The site on this target, an RNA polymerase sigma-70 region 2 domain-containing protein from Acidobacteriota, posed a problem of mixed chemistry. Its helices set aromatic and aliphatic side chains among acids and amides, so a binder had to cover greasy surface without stranding polar groups.

Target sequence: MELPAYQTNLSSESSAILQRIGKTDKTAVKDCIDTYGNLVWALARKYTDSLEEAEAATQEIFLDIWRYAGRCDSTKFDEVTFIFLIARRRLIIRLQ

Starting nanobody: EVQLVESGGGLVQAGGSLRLSCVASGITIAFVIMAWYRQPPGNERDWVATIGIRTTSYADSVKGRFTVSRDNAKNTLYLQMNSLEPEDTATYYCWDRLNKIWGQGTLVTVSS

Predicted complex (target, then binder):
């Protein structure tokens, strides 16, 4: 099993989405939700108390992703790690 | 700059069906929590349905009869209304939760 090739395939598709968002490609919006929606939803559900709050948190997280997508350093972090860090930061802010 | 325009209202007999549309401009609806509300004559505006990024939800009075959906290519929100009853008579509004923008509304009249 070749770990680098496996990781490269996952990272290259994912990295293209954030790069496209950073270049204001509106078609990347749907791709991002399709690719990362389950991850963001699972995190939102874990840290909120209702479906309504989880939907609001999910929306806030994707808005943060749009805001910060152009700052993703693809040489250091894969796309899913960046998404996770954005989601975690937003969910911590919501607890305050 | 955000604008919502409802259409598709009209007169329909009880038991009939109608599909409402809400065309959005100034936003991309794929990202937005959108809702339908209705205001019966002489009454307050009541929540009907919400479509979020991951879930949908409905008022008990419309469950099983109404379906909310979106078409991202047309940037349009829909409300499919089946098995209409006279109590469904109202002006129907779409609503953008993030920007707190209402449409102008479309009148639905359900006759017996």

All structures and effects on binding were computed predictions, not measurements. Numbering runs sequentially along each chain rather than by an antibody scheme.

Initially, the binder's CDR1 loop placed Phe31 against target Val29, Ile33, Phe62 and Trp66, while CDR2 residues 53 to 55 hydrogen-bonded to target Glu55. Each round began from the baseline, the best design so far, and only improvements were carried forward.

Round 1 changed binder Arg54 to Ala in CDR2. The arginine had lain against target Gly37 and Trp41 and hydrogen-bonded to Asn38. The predicted outcome was a gain of affinity, and the variant became the baseline. Ala54 touched target Trp41 and Leu51 and kept the backbone bond to Glu55. The binder also shifted, its Phe31 leaving target Val29, Phe62 and Trp66 for Gly37, Asn38 and Trp41, plausibly filling space the arginine had vacated.

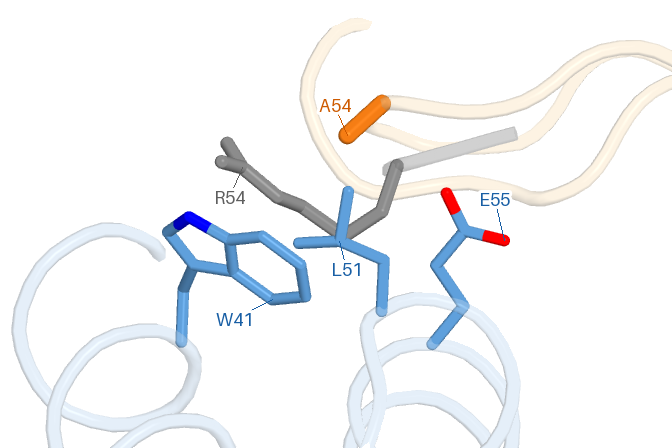
Arg54 to Ala, with the old binder laid onto the new pose: old side chain gray, new orange, and target Trp41, Leu51 and Glu55 blue. Throughout, dashed lines are the polar contacts of just the one model drawn; some don't hold up in repeat predictions, and the text doesn't count them.

Round 2 combined Gly26 to Phe in CDR1 with Ile53 to Arg in CDR2. The glycine had grazed target Lys26 and Lys30; the isoleucine had rested on Trp41, Glu55 and Thr58. With both applied, binding was predicted to fall sharply. Phe26 reached target Thr27 and binder Arg97 met Gln59, but Arg53 packed only against Trp41. Binder Phe31 lost that tryptophan, and Thr55 its backbone bond to target Glu55. A charge in a hydrophobic position may have disturbed its neighbours.

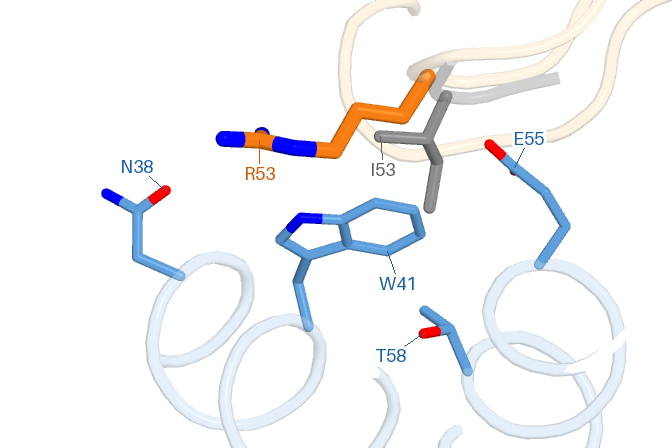
Ile53 to Arg, with target Asn38, Trp41, Glu55 and Thr58.

Round 3 changed Phe31 to Ile, replacing the ring that lay on target Ile33, Gly37, Asn38 and Trp41. Modelled affinity was greatly diminished versus the baseline. No reliable pose emerged, suggesting that a branched side chain could not substitute for the flat ring.

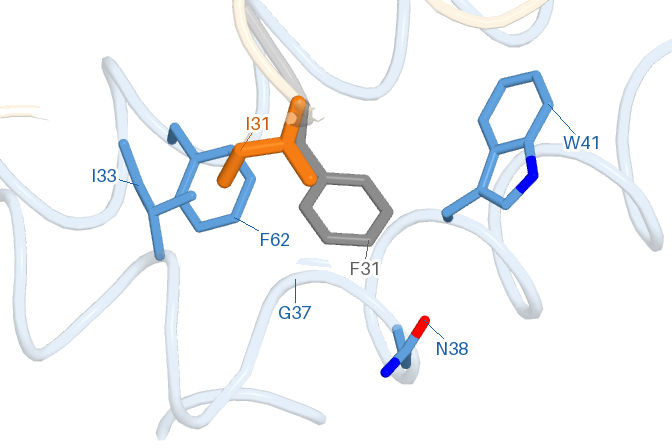
Phe31 to Ile on the earlier pose, with target Ile33, Gly37, Asn38 and Trp41.

Round 4 paired Ile27 to Phe in CDR1 with Gly52 to Arg in CDR2. The isoleucine had contacted target Ile33, and the glycine had skimmed Glu55. Versus the baseline, this was predicted to be a far weaker binder. Its placement was uncertain; either larger residue might have crowded the interface.

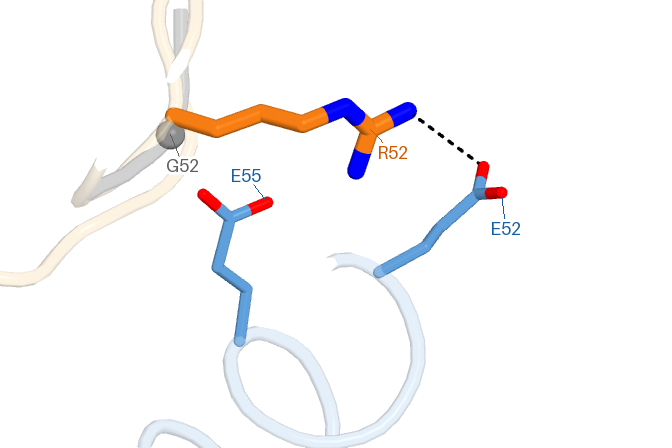
Gly52 to Arg, near target Glu52 and Glu55.

Round 5 changed binder Ile33 to Arg and Thr55 to Tyr. The isoleucine had touched target Glu55 and Gln59, bonding to the latter through its backbone. The threonine had touched target Leu51 and Glu52 and held Glu55 by backbone and side-chain hydrogen bonds. For predicted binding, the pair was very harmful. No dependable complex formed, perhaps partly because tyrosine could not put its hydroxyl where threonine had.

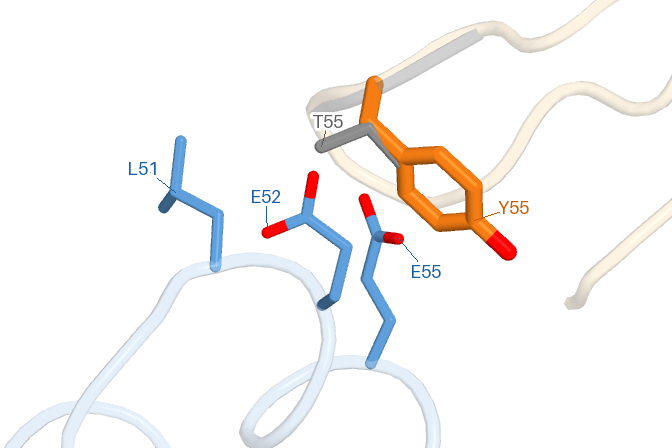
Thr55 to Tyr on the earlier pose, with target Leu51, Glu52 and Glu55.

Round 6 changed Ala54 to Gly, removing the methyl beside target Trp41 and Leu51. Computed affinity decreased steeply relative to the baseline. The pose was unresolved, possibly reflecting both lost packing and a floppier CDR2.

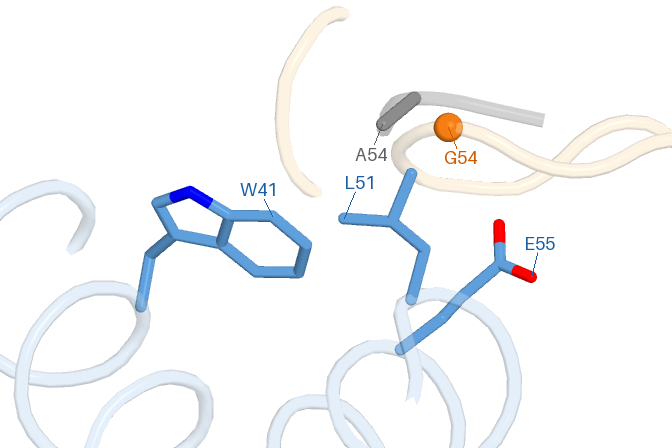
Ala54 to Gly, with target Trp41, Leu51 and Glu55.

Round 7 changed Ala54 to Leu, enlarging the same contact with target Trp41 and Leu51. The predicted outcome was a large loss of affinity. No convincing pose was found. Taken with arginine and glycine, this suggested that a methyl was about the right size here.

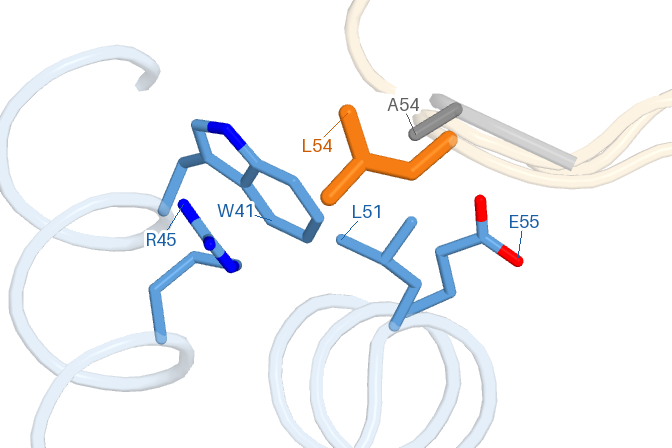
Ala54 to Leu on the earlier pose, with target Trp41, Arg45, Leu51 and Glu55.

Round 8 changed Val32 to Leu in CDR1, where valine had only brushed target Ile33 and Gln59. With leucine in place, binding was expected to go down. The same faint contacts persisted and did not explain the loss.

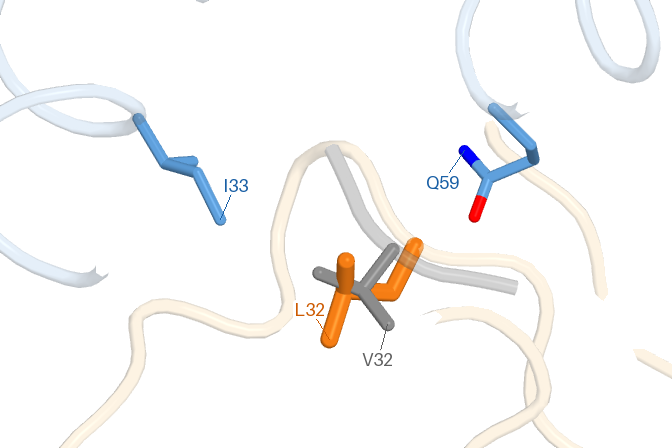
Val32 to Leu, near target Ile33 and Gln59.

Round 9 combined binder Ile33 to Pro with Ala54 to Arg. The isoleucine had lain against target Glu55 and Gln59, the alanine against Trp41 and Leu51. Modelled affinity stood far below the baseline. The binder could not be placed reliably. Proline lacks the amide hydrogen that may have served the backbone bond to Gln59, and arginine may have competed with binder Phe31 for space.

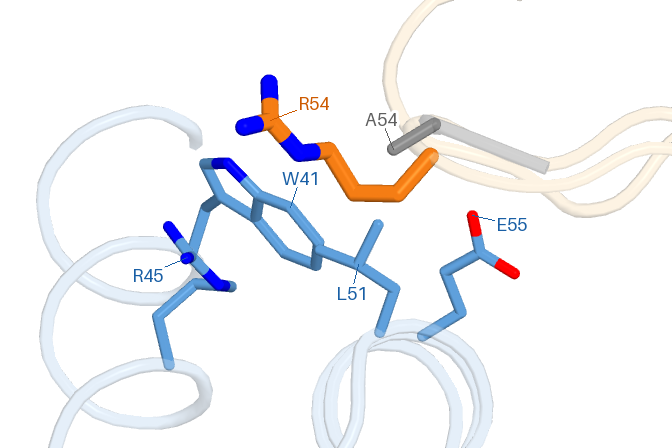
Ala54 to Arg on the earlier pose, with target Trp41, Arg45, Leu51 and Glu55.

Round 10 changed Gly26 to Ala and, in CDR3, Leu98 to Phe. The glycine had skirted target Lys26 and Lys30; the leucine had covered Gln59, Phe62 and Leu63. Versus the baseline, the variant was predicted to be the weaker binder. Phe98 added target Ile33, but binder Ile33 lost its packing and backbone bond with Gln59, and Thr55 lost target Glu52. The added contact apparently did not repay those losses.

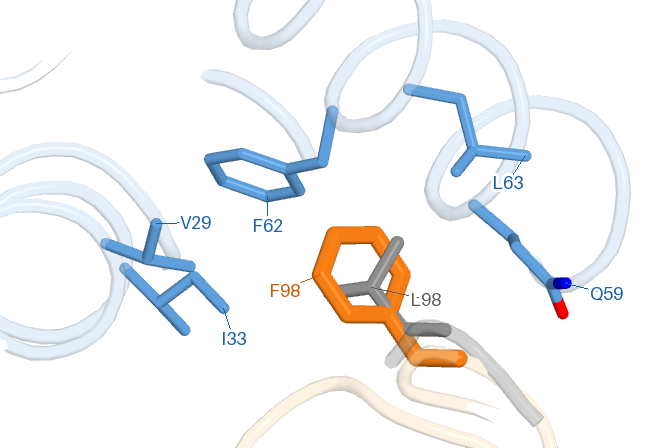
Leu98 to Phe, with target Ile33, Gln59, Phe62 and Leu63.

Round 11 paired Val32 to Phe with Ile53 to Leu. The valine had lightly touched target Ile33 and Gln59, while the isoleucine had sat against Trp41, Glu55 and Thr58. For computed binding, the pair was severely harmful. No clear pose remained; extra bulk in CDR1 or altered branching in CDR2 could have been responsible.

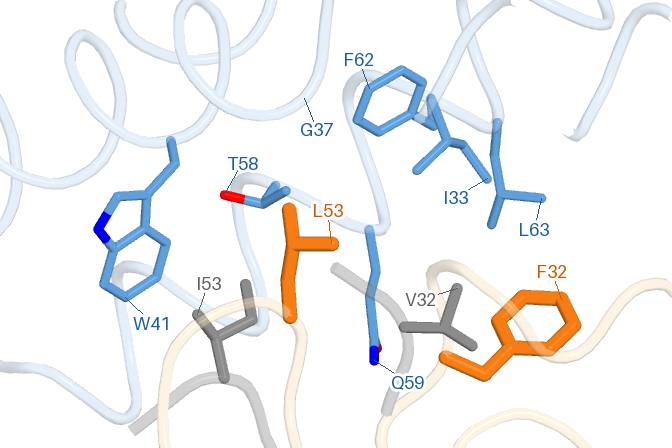
Ile53 to Leu and Val32 to Phe, with target Ile33, Trp41, Thr58 and Gln59.

Round 12 changed Phe31 to Leu at the contact with target Ile33, Gly37, Asn38 and Trp41. Predicted affinity decreased greatly relative to the baseline. Like isoleucine, leucine gave no trustworthy pose, implying that ring shape and size mattered beyond hydrophobicity.

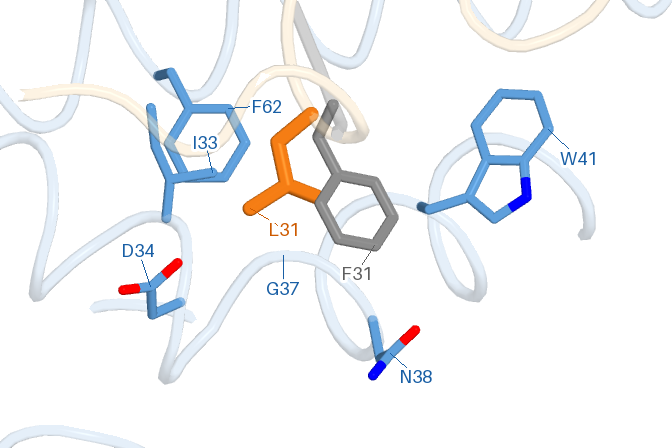
Phe31 to Leu on the earlier pose, with target Ile33, Gly37, Asn38 and Trp41.

Round 13 changed Asn99 to Phe in CDR3. The asparagine had scarcely reached target Val29. The predicted outcome was a gain of affinity, and the change entered the baseline. Phe99 packed against that valine, whose nonpolar side chain probably suited a ring better than an amide.

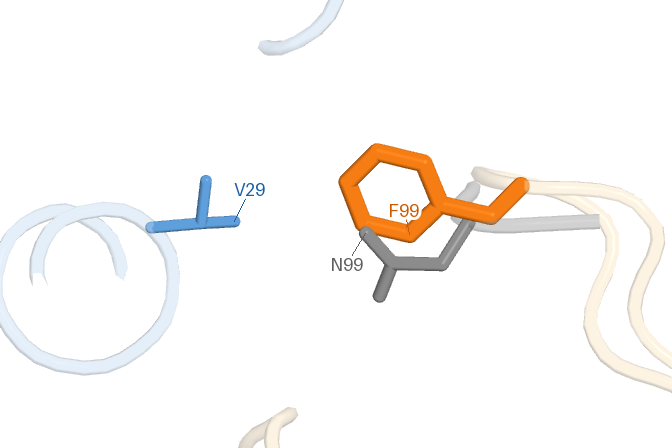
Asn99 to Phe, beside target Val29.

Round 14 combined Ile27 to Met with Gly52 to Asn. In this baseline the isoleucine had only grazed target Lys30 and Ile33, and the glycine Glu55. With both applied, binding was expected to drop steeply. The pose was undetermined. Position 52 may have lacked room for a side chain, but both its substitutions came with a change at 27.

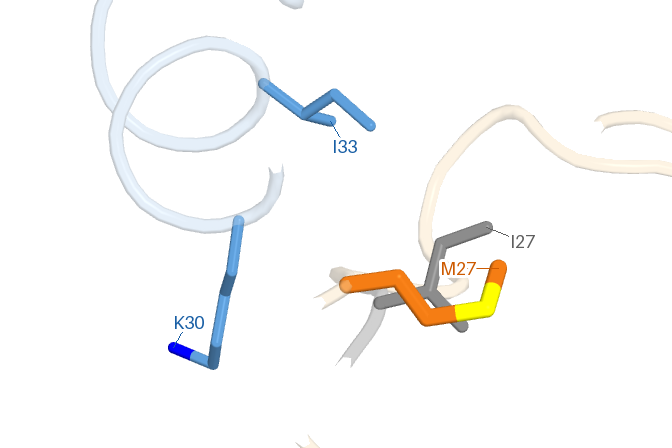
Ile27 to Met, near target Lys30 and Ile33.

Round 15 changed Ile53 to Val and Leu98 to Ile. The former had contacted target Trp41, Glu55 and Thr58, the latter Gln59 and Leu63. Computed affinity was much diminished versus the baseline. No settled pose appeared although both residues stayed aliphatic, suggesting that at least one position needed a precise shape.

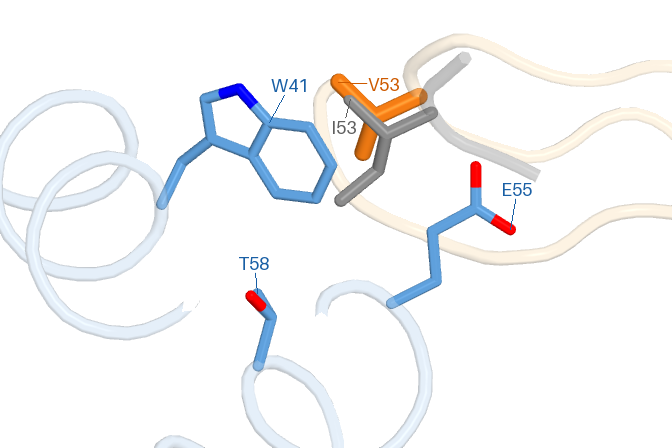
Ile53 to Val, with target Trp41, Glu55 and Thr58.

Round 16 paired Thr28 to Asn in CDR1 with Arg97 to Lys in CDR3. The threonine had leaned on target Ile33, and the arginine had brushed Ala56. Versus the baseline, the variant was predicted to be the stronger binder, and both changes were kept. Asn28 retained the packing and added a hydrogen bond to target Asp34, while Lys97 made no lasting contact. The new bond was a plausible cause, though neither change was tested alone.

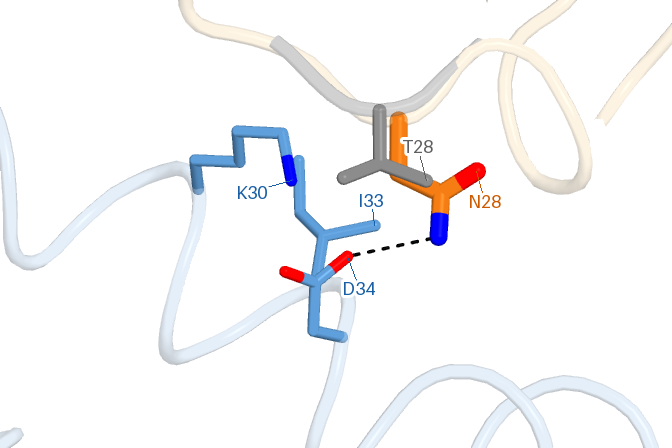
Thr28 to Asn, with target Lys30, Ile33 and Asp34.

Round 17 changed Ala30 to Arg at a CDR1 position without consistent target contact. For predicted binding, the change was essentially inconsequential, and it was not kept. Arg30 hydrogen-bonded to target Asn38, perhaps gaining little over bonds to water.

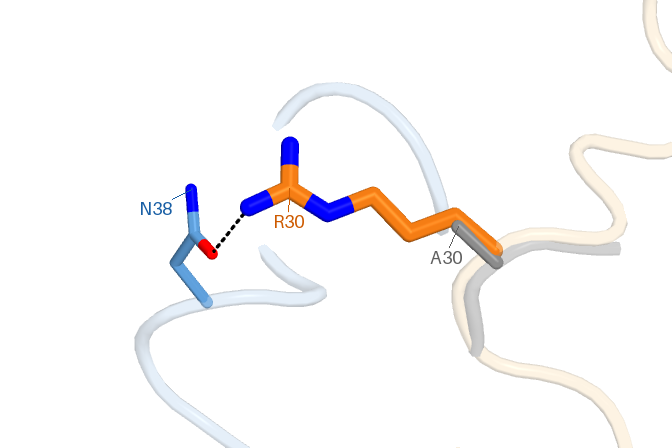
Ala30 to Arg, beside target Asn38.

Round 18 changed binder Ile33 to Val, shortening the side chain against target Glu55 and Gln59. Modelled affinity roughly matched the baseline, which stayed unchanged. Valine gave up Glu55 but preserved the packing and backbone bond with Gln59, apparently the more important partner here.

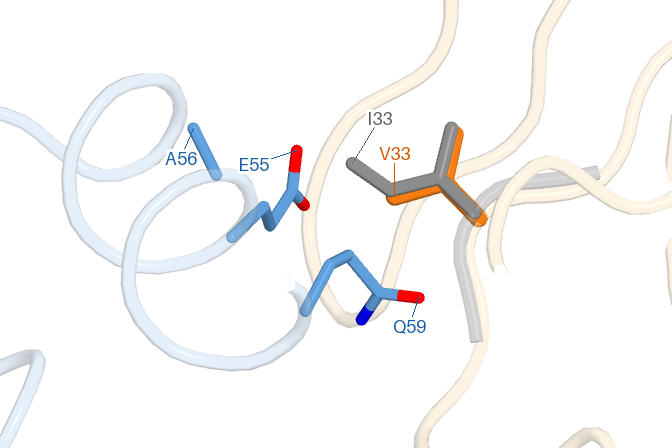
Binder Ile33 to Val, with target Glu55, Ala56 and Gln59.

Round 19 combined Ala30 to Arg with Lys100 to Ser in CDR3. Neither old residue had touched the target steadily. The predicted outcome was no appreciable change in affinity, and the baseline stood. Arg30 again bonded to target Asn38 without evident benefit, and Ser100 found no regular partner.

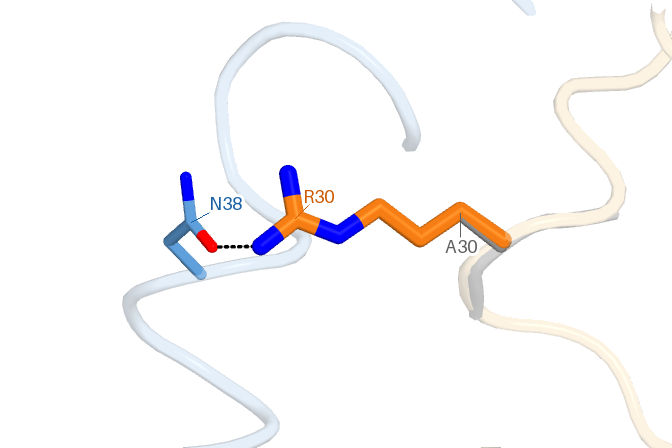
Ala30 to Arg in the paired variant, beside target Asn38.

The best design came from round 16 and carried Thr28 to Asn, Arg54 to Ala, Arg97 to Lys and Asn99 to Phe. It was predicted to bind far better than the start, with a confidently modelled interface.

Final sequence: EVQLVESGGGLVQAGGSLRLSCVASGINIAFVIMAWYRQPPGNERDWVATIGIATTSYADSVKGRFTVSRDNAKNTLYLQMNSLEPEDTATYYCWDKLFKIWGQGTLVTVSS

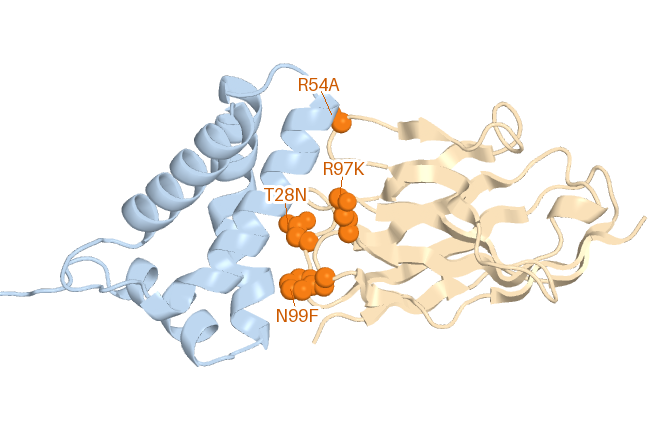
The final complex, target pale blue and binder pale orange, with side chains that differ from the start as orange spheres.

The predictions favored close packing around target Trp41, supplied by an aromatic ring at binder position 31, alanine at 54 and isoleucine at 53, although 53 was varied only in pairs. Hydrogen bonds bordered this core: the CDR2 backbone and Thr55 hydroxyl held target Glu55, and the backbone of binder residues 31 and 33 held Gln59. Isoleucine or valine served at 33. Further out, the favored design set Leu98 on target Gln59 and Leu63, Phe99 on Val29 and Trp66, and Ile27 and Asn28 on target Ile33, with the asparagine also bonding to Asp34.

The predictions disfavored aliphatic replacements at binder position 31, glycine or bulky residues at 54, and leucine at 32. Paired changes also cautioned against side chains at 52, arginine or proline at 33, tyrosine at 55 and reshaping Leu98. Extra contacts were not favored when they came at the cost of backbone bonds to target Glu55 or Gln59.